Client: The target is a RidA family protein: MEISTINIGSTVAAYSHATVVNGLIFTSGCTPHDPETGLVRGEGIREQTRYSIELLEQILAKAGSDLGHVLQVQVFLDDIDNDYADFNDVYQSMFPSPYPPRATVGAHLPGYKIEMTVRAAVA

The starting minibinder is: SPSSRYAAFERLDDEVLLMFFFDFLSQFESAATGGDGDGPDFYFDESDLENFYAAMEYIAEILLERRERAR

Modelled complex:
């Protein structure tokens, strides 16, 4: 069994953006941080959702996958009561239907509004 | 097409399929009970619930077919 890793950008961190094993892809947290600068992109939840999903798309593409092969999504929102509807609107515009199983939970996110972890399959 | 997204489950071993199935079931049960534990509540809309159910059903069909072939 071979395990490989996926990274986006040039930063060295204590984690990889994803691991791939047996055709399964396990991502770390996809956030609105620019992988080159580390700065948060987007001022509101709509833009931050878009940037986070764009990072996810980049990770999946490097692993030979895409949003159509996502098997499970875990979403963390810093302000779930106020941000869920706007997050979900962007999410539904970017993921292909039928949508994957998804759970959304409120959690403290220092300085940003959304984080997602994903399990996917290679295409 | 749902066959594209879930076709990957057909490539997975029974143990991995069961991991996904019970994780989905746990999330589905949490939504149905309203999160009666001490931790943060999960939020599911109607679409999320339907999508968990569809994935679980697909896995169950695979496992049943494999059980019949293994008799």
């Amino acid at each position: 069994m071979e395990i490989s890793t996926i990274n986006i950008g040039s930063t060295v961190a204590a984690y990889s953006h994803a691991t791939v094993v047996n055709g399964l892809i396990f991502t770390s947290g996809c956030t609105p941080h620019d992988p080159e600068t580390g700065l948060v992109r987007g001022e509101g939840i709509r833009e931050q959702t878009r940037y986070s999903i764009e990072l996810l798309e980049q990770i999946l593409a490097k692993a030979g996958s895409d949003l159509g092969h996502v098997l499970q999504v875990q979403v963390f929102l810093d302000d779930i009561d106020n941000d869920y509807a706007d997050f979900n609107d962007v999410y539904q515009s970017m993921f292909p239907s039928p949508y994957p199983p998804r759970a959304t939970v409120g959690a403290h996110l220092p300085g940003y509004k959304i984080e997602m972890t994903v399990r996917a399959a290679v295409a | 097409s749902p066959s594209s997204r879930y076709a990957a489950f057909e490539r997975l071993d029974d143990e991995v399929l069961l991991m996904f199935f019970f994780d989905f079931l746990s999330q589905f049960e949490s939504a149905a009970t309203g999160g009666d534990g001490d931790g943060p509540d999960f939020y599911f809309d109607e679409s999320d619930l339907e999508n968990f159910y569809a994935a679980m059903e697909y896995i169950a069909e695979i496992l049943l077919e494999r059980r019949e072939r293994a008799r």

Consultant: Every structure and binding outcome here comes from computation, not measurement.

Client: Binder R11 hydrogen-bonds to the target's V122 backbone, F20 rests on target L71 and R119, and F52 on target P101 and R102. Do R11->I, F20->Y and F52->E weaken predicted binding?

Consultant: Yes, greatly. No reliable pose emerges, so contacts cannot explain the loss. Placing charged glutamate where a ring covers proline is one plausible cost.

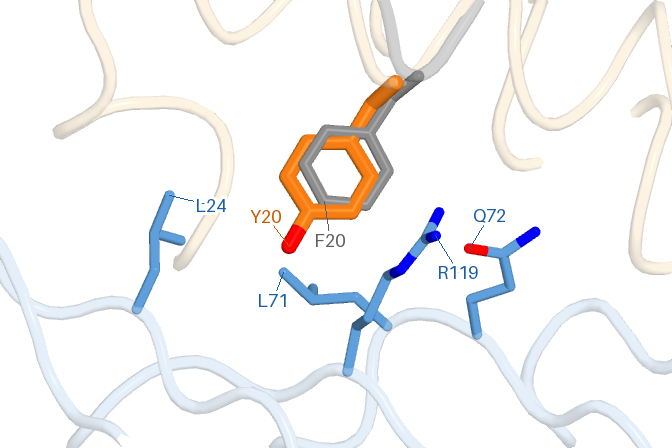
Binder F20->Y near target L24, L71, Q72 and R119, with the old side chain gray, the new one orange and target residues blue. Dashes in these pictures mark polar contacts in a single prediction; the text goes by what most predictions agree on, which may be fewer bonds.

Client: Is a mutant with L12->F, F20->Y and F42->Y predicted to bind more strongly? In the binder's loops, L12 touches target L24, and F42 touches target A103 and V105.

Consultant: No, it appears far weaker, with no dependable placement. Both tyrosines add hydroxyls at largely nonpolar contacts, which may be unfavorable.

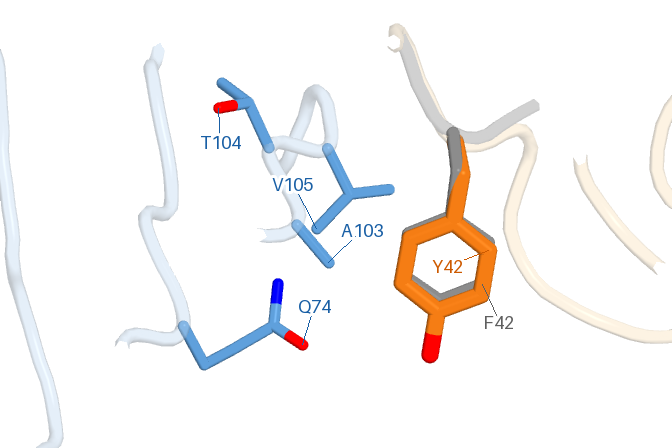
Binder F42->Y beside target Q74, A103, T104 and V105.

Client: Binder P40 lies against target V105, D41 grazes that strand, and D48 bonds to target Y84 and R102. True or false: L12->R, P40->R, D41->R and D48->E would boost predicted affinity.

Consultant: False; predicted affinity goes down. Binder R41 gains a salt bridge to target D81, R12 bonds to the target's N22 and G23 backbone, and E48 keeps the bridge to target R102. But hydrogen bonds to target V122, Q72 and N88 disappear elsewhere, perhaps outweighing those gains.

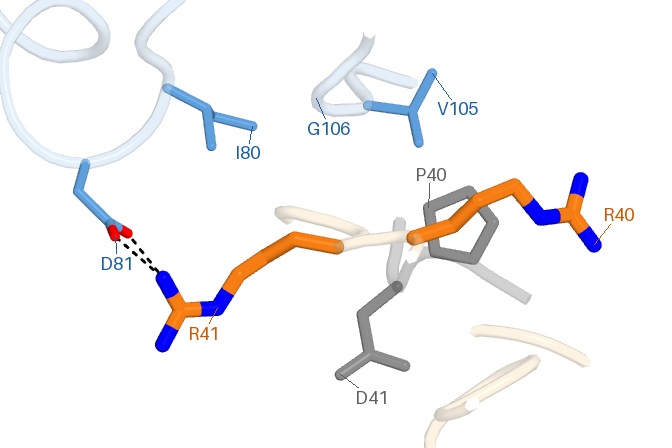
Binder D41->R and P40->R with target I80, D81, V105 and G106.

Client: Are R5->D, R11->M, F20->D and D41->S harmful or helpful? R5, in the binder's first helix, hydrogen-bonds to the target backbone at L67, V70, P96 and P98.

Consultant: Very harmful, apparently, leaving no trustworthy predicted complex. Aspartate cannot donate arginine's hydrogen bonds or replace phenylalanine's nonpolar surface, so either could contribute.

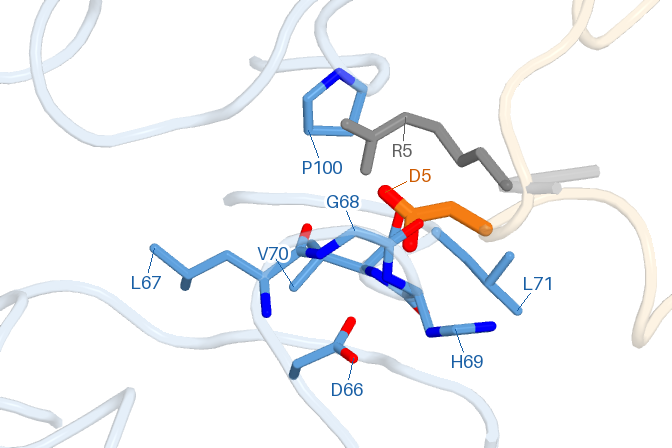
Binder R5->D, laid onto the parent sequence's pose, near target L67, G68, V70 and P100.

Client: Binder F24 contacts target Q72 and P101, Y43 contacts target Y84 and pairs backbones with T104, and binder N51 meets target Y99. Do F24->Y, F42->Y, Y43->N and N51->Y make a weaker binder?

Consultant: Yes, weaker in the prediction. Binder N43 keeps the pairing and reaches target I80, Y24 bonds to the target's L71 backbone, and Y51 adds target P98. However, binder Y42 loses target A103, and binder D45 loses its bonds to target Y84, N88 and R102, which may explain the decline.

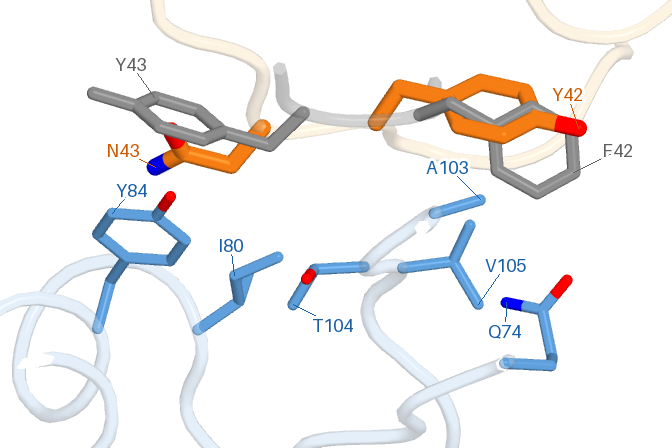
Binder Y43->N and F42->Y with target I80, Y84, A103, T104 and V105.

Client: Is the R5->T, A8->Q, F9->L and F20->L mutant predicted to bind more strongly? Binder A8 just brushes target A121, while F9, like F20, leans on target L71.

Consultant: No, it appears much weaker, and its position is uncertain. Threonine is probably too short for arginine's backbone network, and the leucines offer less surface than the rings.

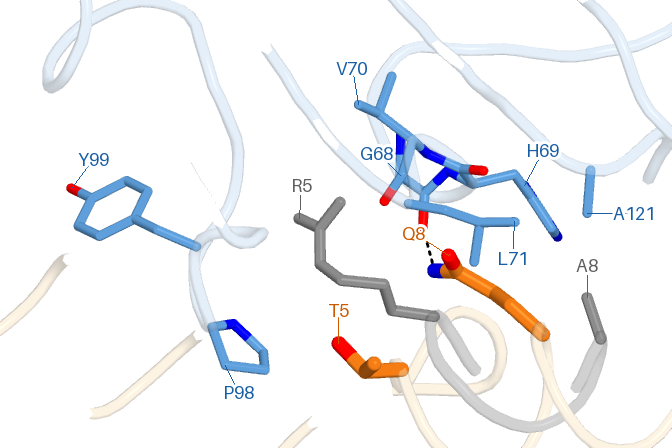
Binder R5->T and A8->Q near target V70, L71, P98 and A121.

Client: True or false: S30->R, Y43->I and N51->A would raise affinity. Binder S30 has no lasting contact, while the other two sit against target Y84 and Y99, respectively.

Consultant: True, predicted affinity rises sharply, and this mutant becomes the parent sequence. Binder I43 touches target I80 and Y84 while keeping the backbone pairing, A51 settles against target P100 and P101, and R30 finds no steady partner. Better nonpolar fit at 43 and 51 is plausible, though no substitution is isolated.

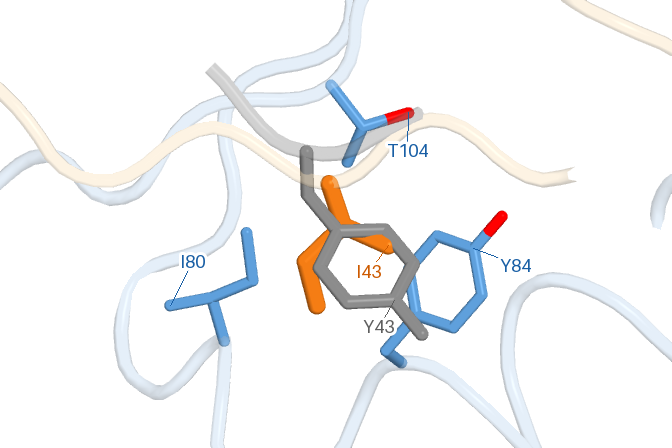
Binder Y43->I with target I80, Y84 and T104.

Client: On that new parent sequence, are L12->F, F21->E and G34->A harmful or helpful? Only L12 consistently touches the target, at L24.

Consultant: Harmful, the prediction suggests, although binder F12 spreads across target G23, L24 and L71. The contacts don't explain the drop; glutamate at 21 might disturb the binder's own fold.

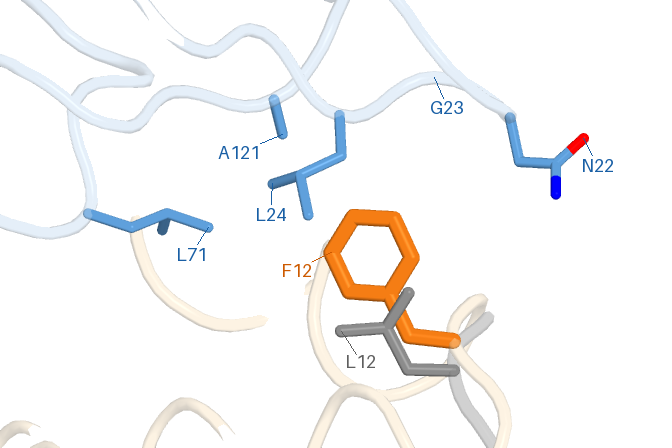
Binder L12->F near target G23, L24 and L71.

Client: Binder D41 now pairs backbones with target G106, A51 touches the target's prolines, and F52 covers target P101 and R102. Do D41->E, A51->S and F52->A weaken binding?

Consultant: Yes, modelled binding is far weaker. Binder A52 hardly reaches target P101, S51 trades its packing for a bond to the target's Y99 backbone, and E41 touches target I80 but nears negatively charged D81. Lost packing and charge repulsion may both matter.

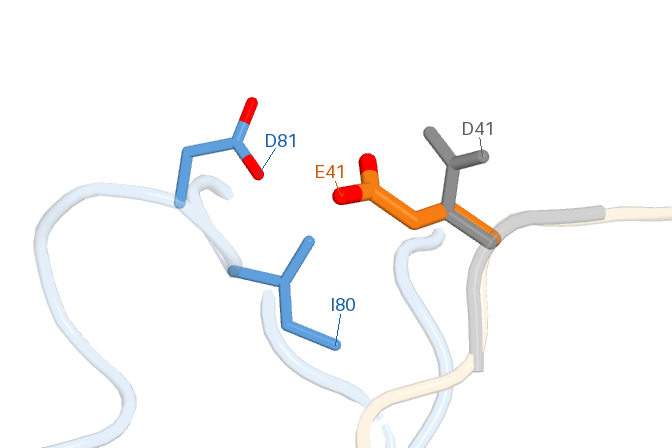
Binder D41->E beside target I80 and D81.

Client: Is stronger binding predicted when A51->S and F52->A come with T33->A and G39->D, two binder positions without regular target contact?

Consultant: No, it appears much weaker. Binder S51 bonds to the target's R102 backbone, but packing on target P101 dwindles, including that from binder Y6. Positions 33 and 39 remain unengaged, so suspicion falls on the shared pair.

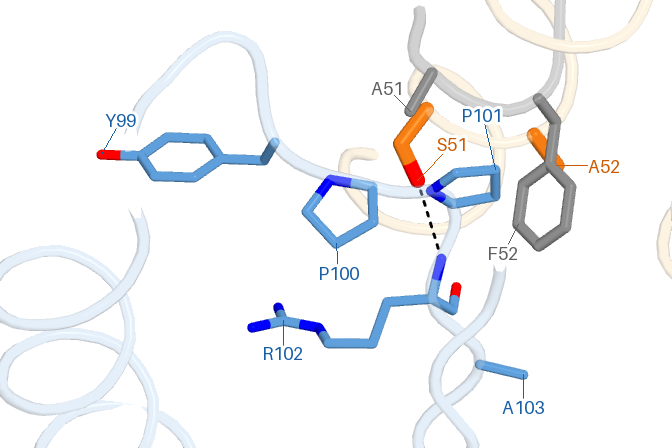
Binder A51->S and F52->A with target Y99, P100, P101 and R102.

Client: Binder D45 and D48 form salt bridges with target R102, and D45 also bonds to target Y84 and N88. Binder R11 and A55 now only skim the target. True or false: R11->G, D45->P, D48->G and A55->G would boost affinity.

Consultant: False; computed affinity falls steeply, with no credible pose. Removing both acidic partners of target R102 is a likely cause, and glycines may also loosen the binder's third helix.

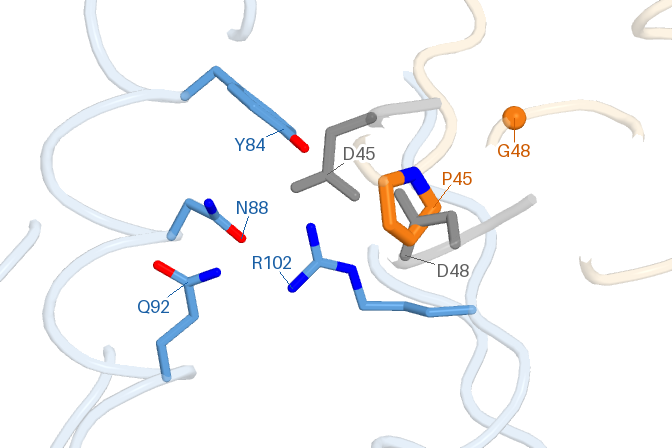
Binder D45->P and D48->G with target Y84, N88, Q92 and R102.

Client: Are D13->P, F44->M, A51->S and A60->S harmful or helpful? Binder F44 rests on target A103 and A51 on the prolines, while binder D13 and A60 lack steady target partners.

Consultant: Very harmful, by prediction. Binder M44 only grazes target R102 and A103, and S51 bonds to the target's Y99 backbone, keeping P101 but losing P100. With binder F52 intact, the loss may reflect the missing ring at 44, serine's polarity, or both.

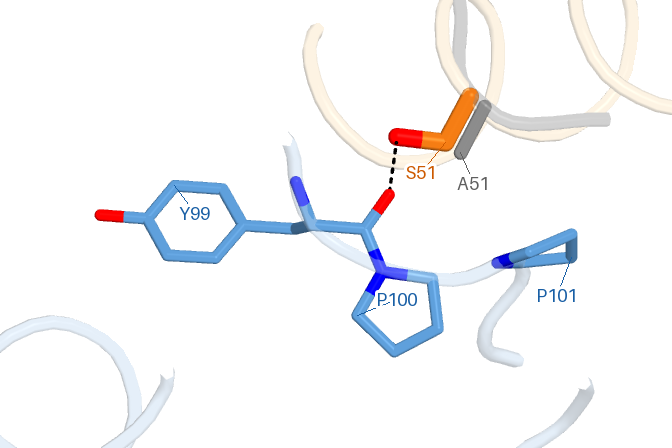
Binder A51->S beside target Y99, P100 and P101.

Client: Do P40->H, F44->L, F52->Y and A55->K make a weaker binder? The two rings cover target P101 through A103, while binder P40 lightly touches target V105, and A55 target P101.

Consultant: Yes, it is expected to be far weaker, and no convincing arrangement emerges. An added hydroxyl and a long lysine might crowd target P101, but there are no contacts to confirm that.

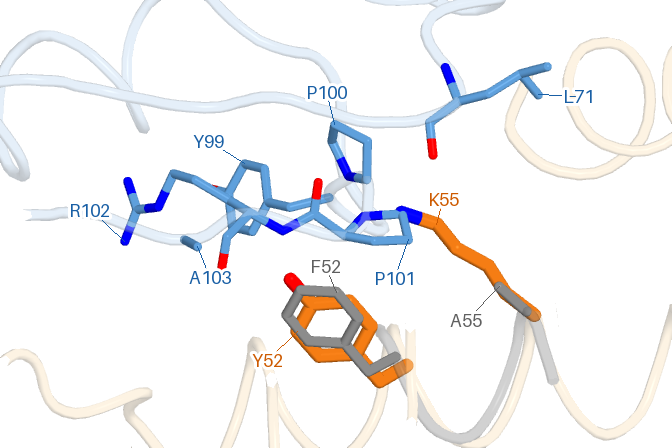
Binder F52->Y and A55->K, laid onto the parent sequence's pose, near target P100, P101 and R102.

Client: Is the S4->K, L18->E and L49->I mutant predicted to bind more strongly? Binder S4 brushes target H69, and neither leucine has a stable target contact.

Consultant: No, it appears comparable, so the parent sequence stays. Binder K4 lies against target H69, while A51 slips off target P100. These changes may be minor or may cancel.

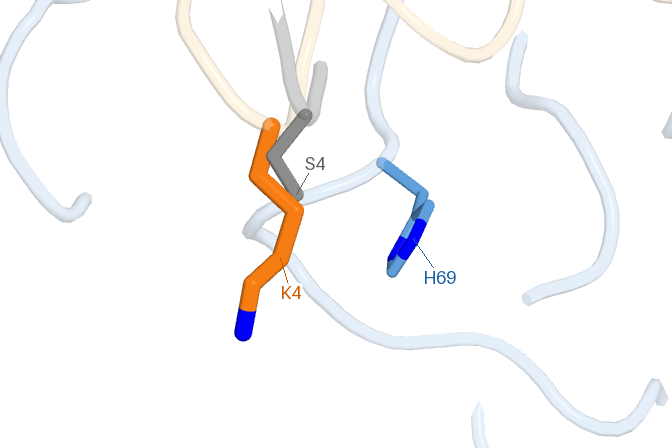
Binder S4->K beside target H69.

Client: True or false: L18->E, F28->L, F52->A and Y53->K would boost affinity. Only F52 steadily engages the target, at P101 and R102.

Consultant: False; predicted affinity goes down. Binder A52 again scarcely reaches target P101, and a new bond from binder Q27 to the target's R102 backbone seems not to compensate. The ring probably matters even with alanine at 51, though the other substitutions could affect folding.

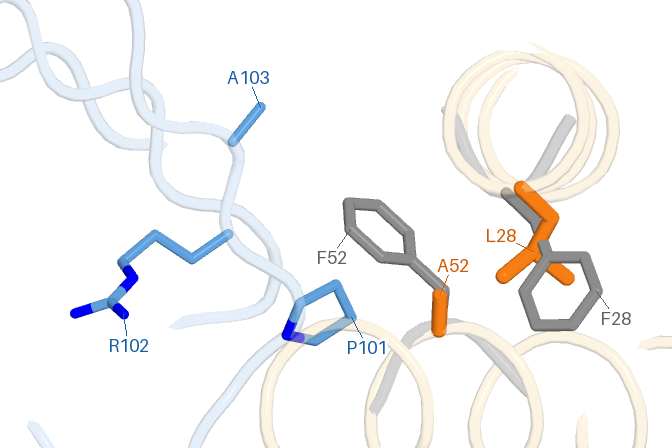
Binder F52->A and F28->L with target P101, R102 and A103.

Client: Are L12->F, Q27->D, D41->L and S47->N harmful or helpful? Binder L12 touches target L24, and D41 pairs with target G106. Binder Q27 grazes target Q74 and A103, and S47 target Q92 and Y99.

Consultant: Helpful, apparently: predicted binding improves, and this becomes the parent sequence. Binder L41 keeps the backbone pairing and meets target I80, F12 adds target L71, and N47 rests on target Y99. Leucine plausibly suits target I80 without repelling neighboring D81. Credit belongs to the set, especially as L12->F also appears in mutants that fare worse.

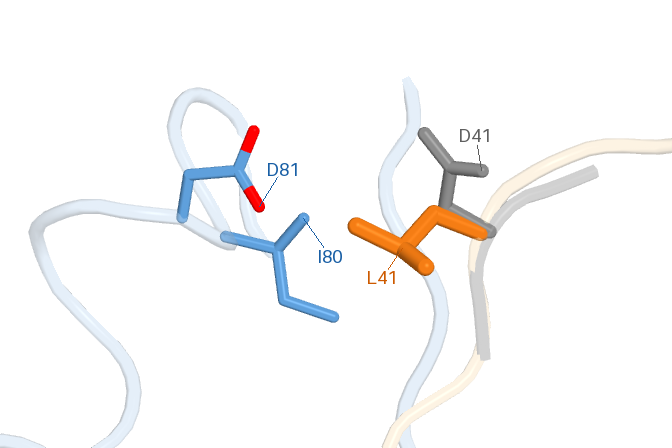
Binder D41->L beside target I80 and D81.

Client: Which design comes out best overall?

Consultant: That one, predicted to bind far better than the start. It carries S30->R, Y43->I and N51->A, plus L12->F, Q27->D, D41->L and S47->N: SPSSRYAAFERFDDEVLLMFFFDFLSDFERAATGGDGDGPLFIFDENDLEAFYAAMEYIAEILLERRERAR

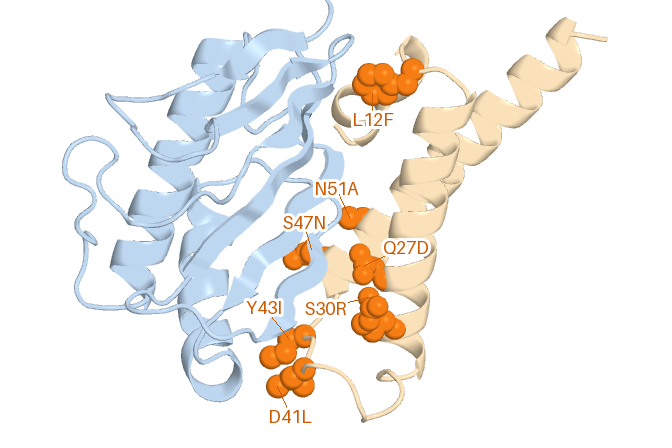
The whole final complex, with the target pale blue, the binder pale orange and side chains that differ from the start as orange spheres.

Client: What does this target want from a binder?

Consultant: The predictions favor broad nonpolar coverage with a few polar anchors, although every mutant combines substitutions, so individual preferences are inferred. The anchors are binder R5 against the target backbone, binder D45 and D48 against target R102, and binder D23, never varied, against target R119.

They favor phenylalanines at binder 9, 12 and 20 around target L24 and L71, and at 42 and 44 along the target's A103 strand. Binder 41 and 43 pair backbones with target G106 and T104, and the best design has leucine and isoleucine there, both touching target I80. Over target P101, they favor a small alanine at 51 beside phenylalanine at 52, supported by binder Y6 and F24.

They disfavor mutants that shorten R5, remove the acids at 45 and 48, put serine at 51 or glutamate at 41, or shrink or add hydroxyls to the interface phenylalanines. A new hydrogen bond or salt bridge does not ensure better predicted binding when existing packing or anchors are lost.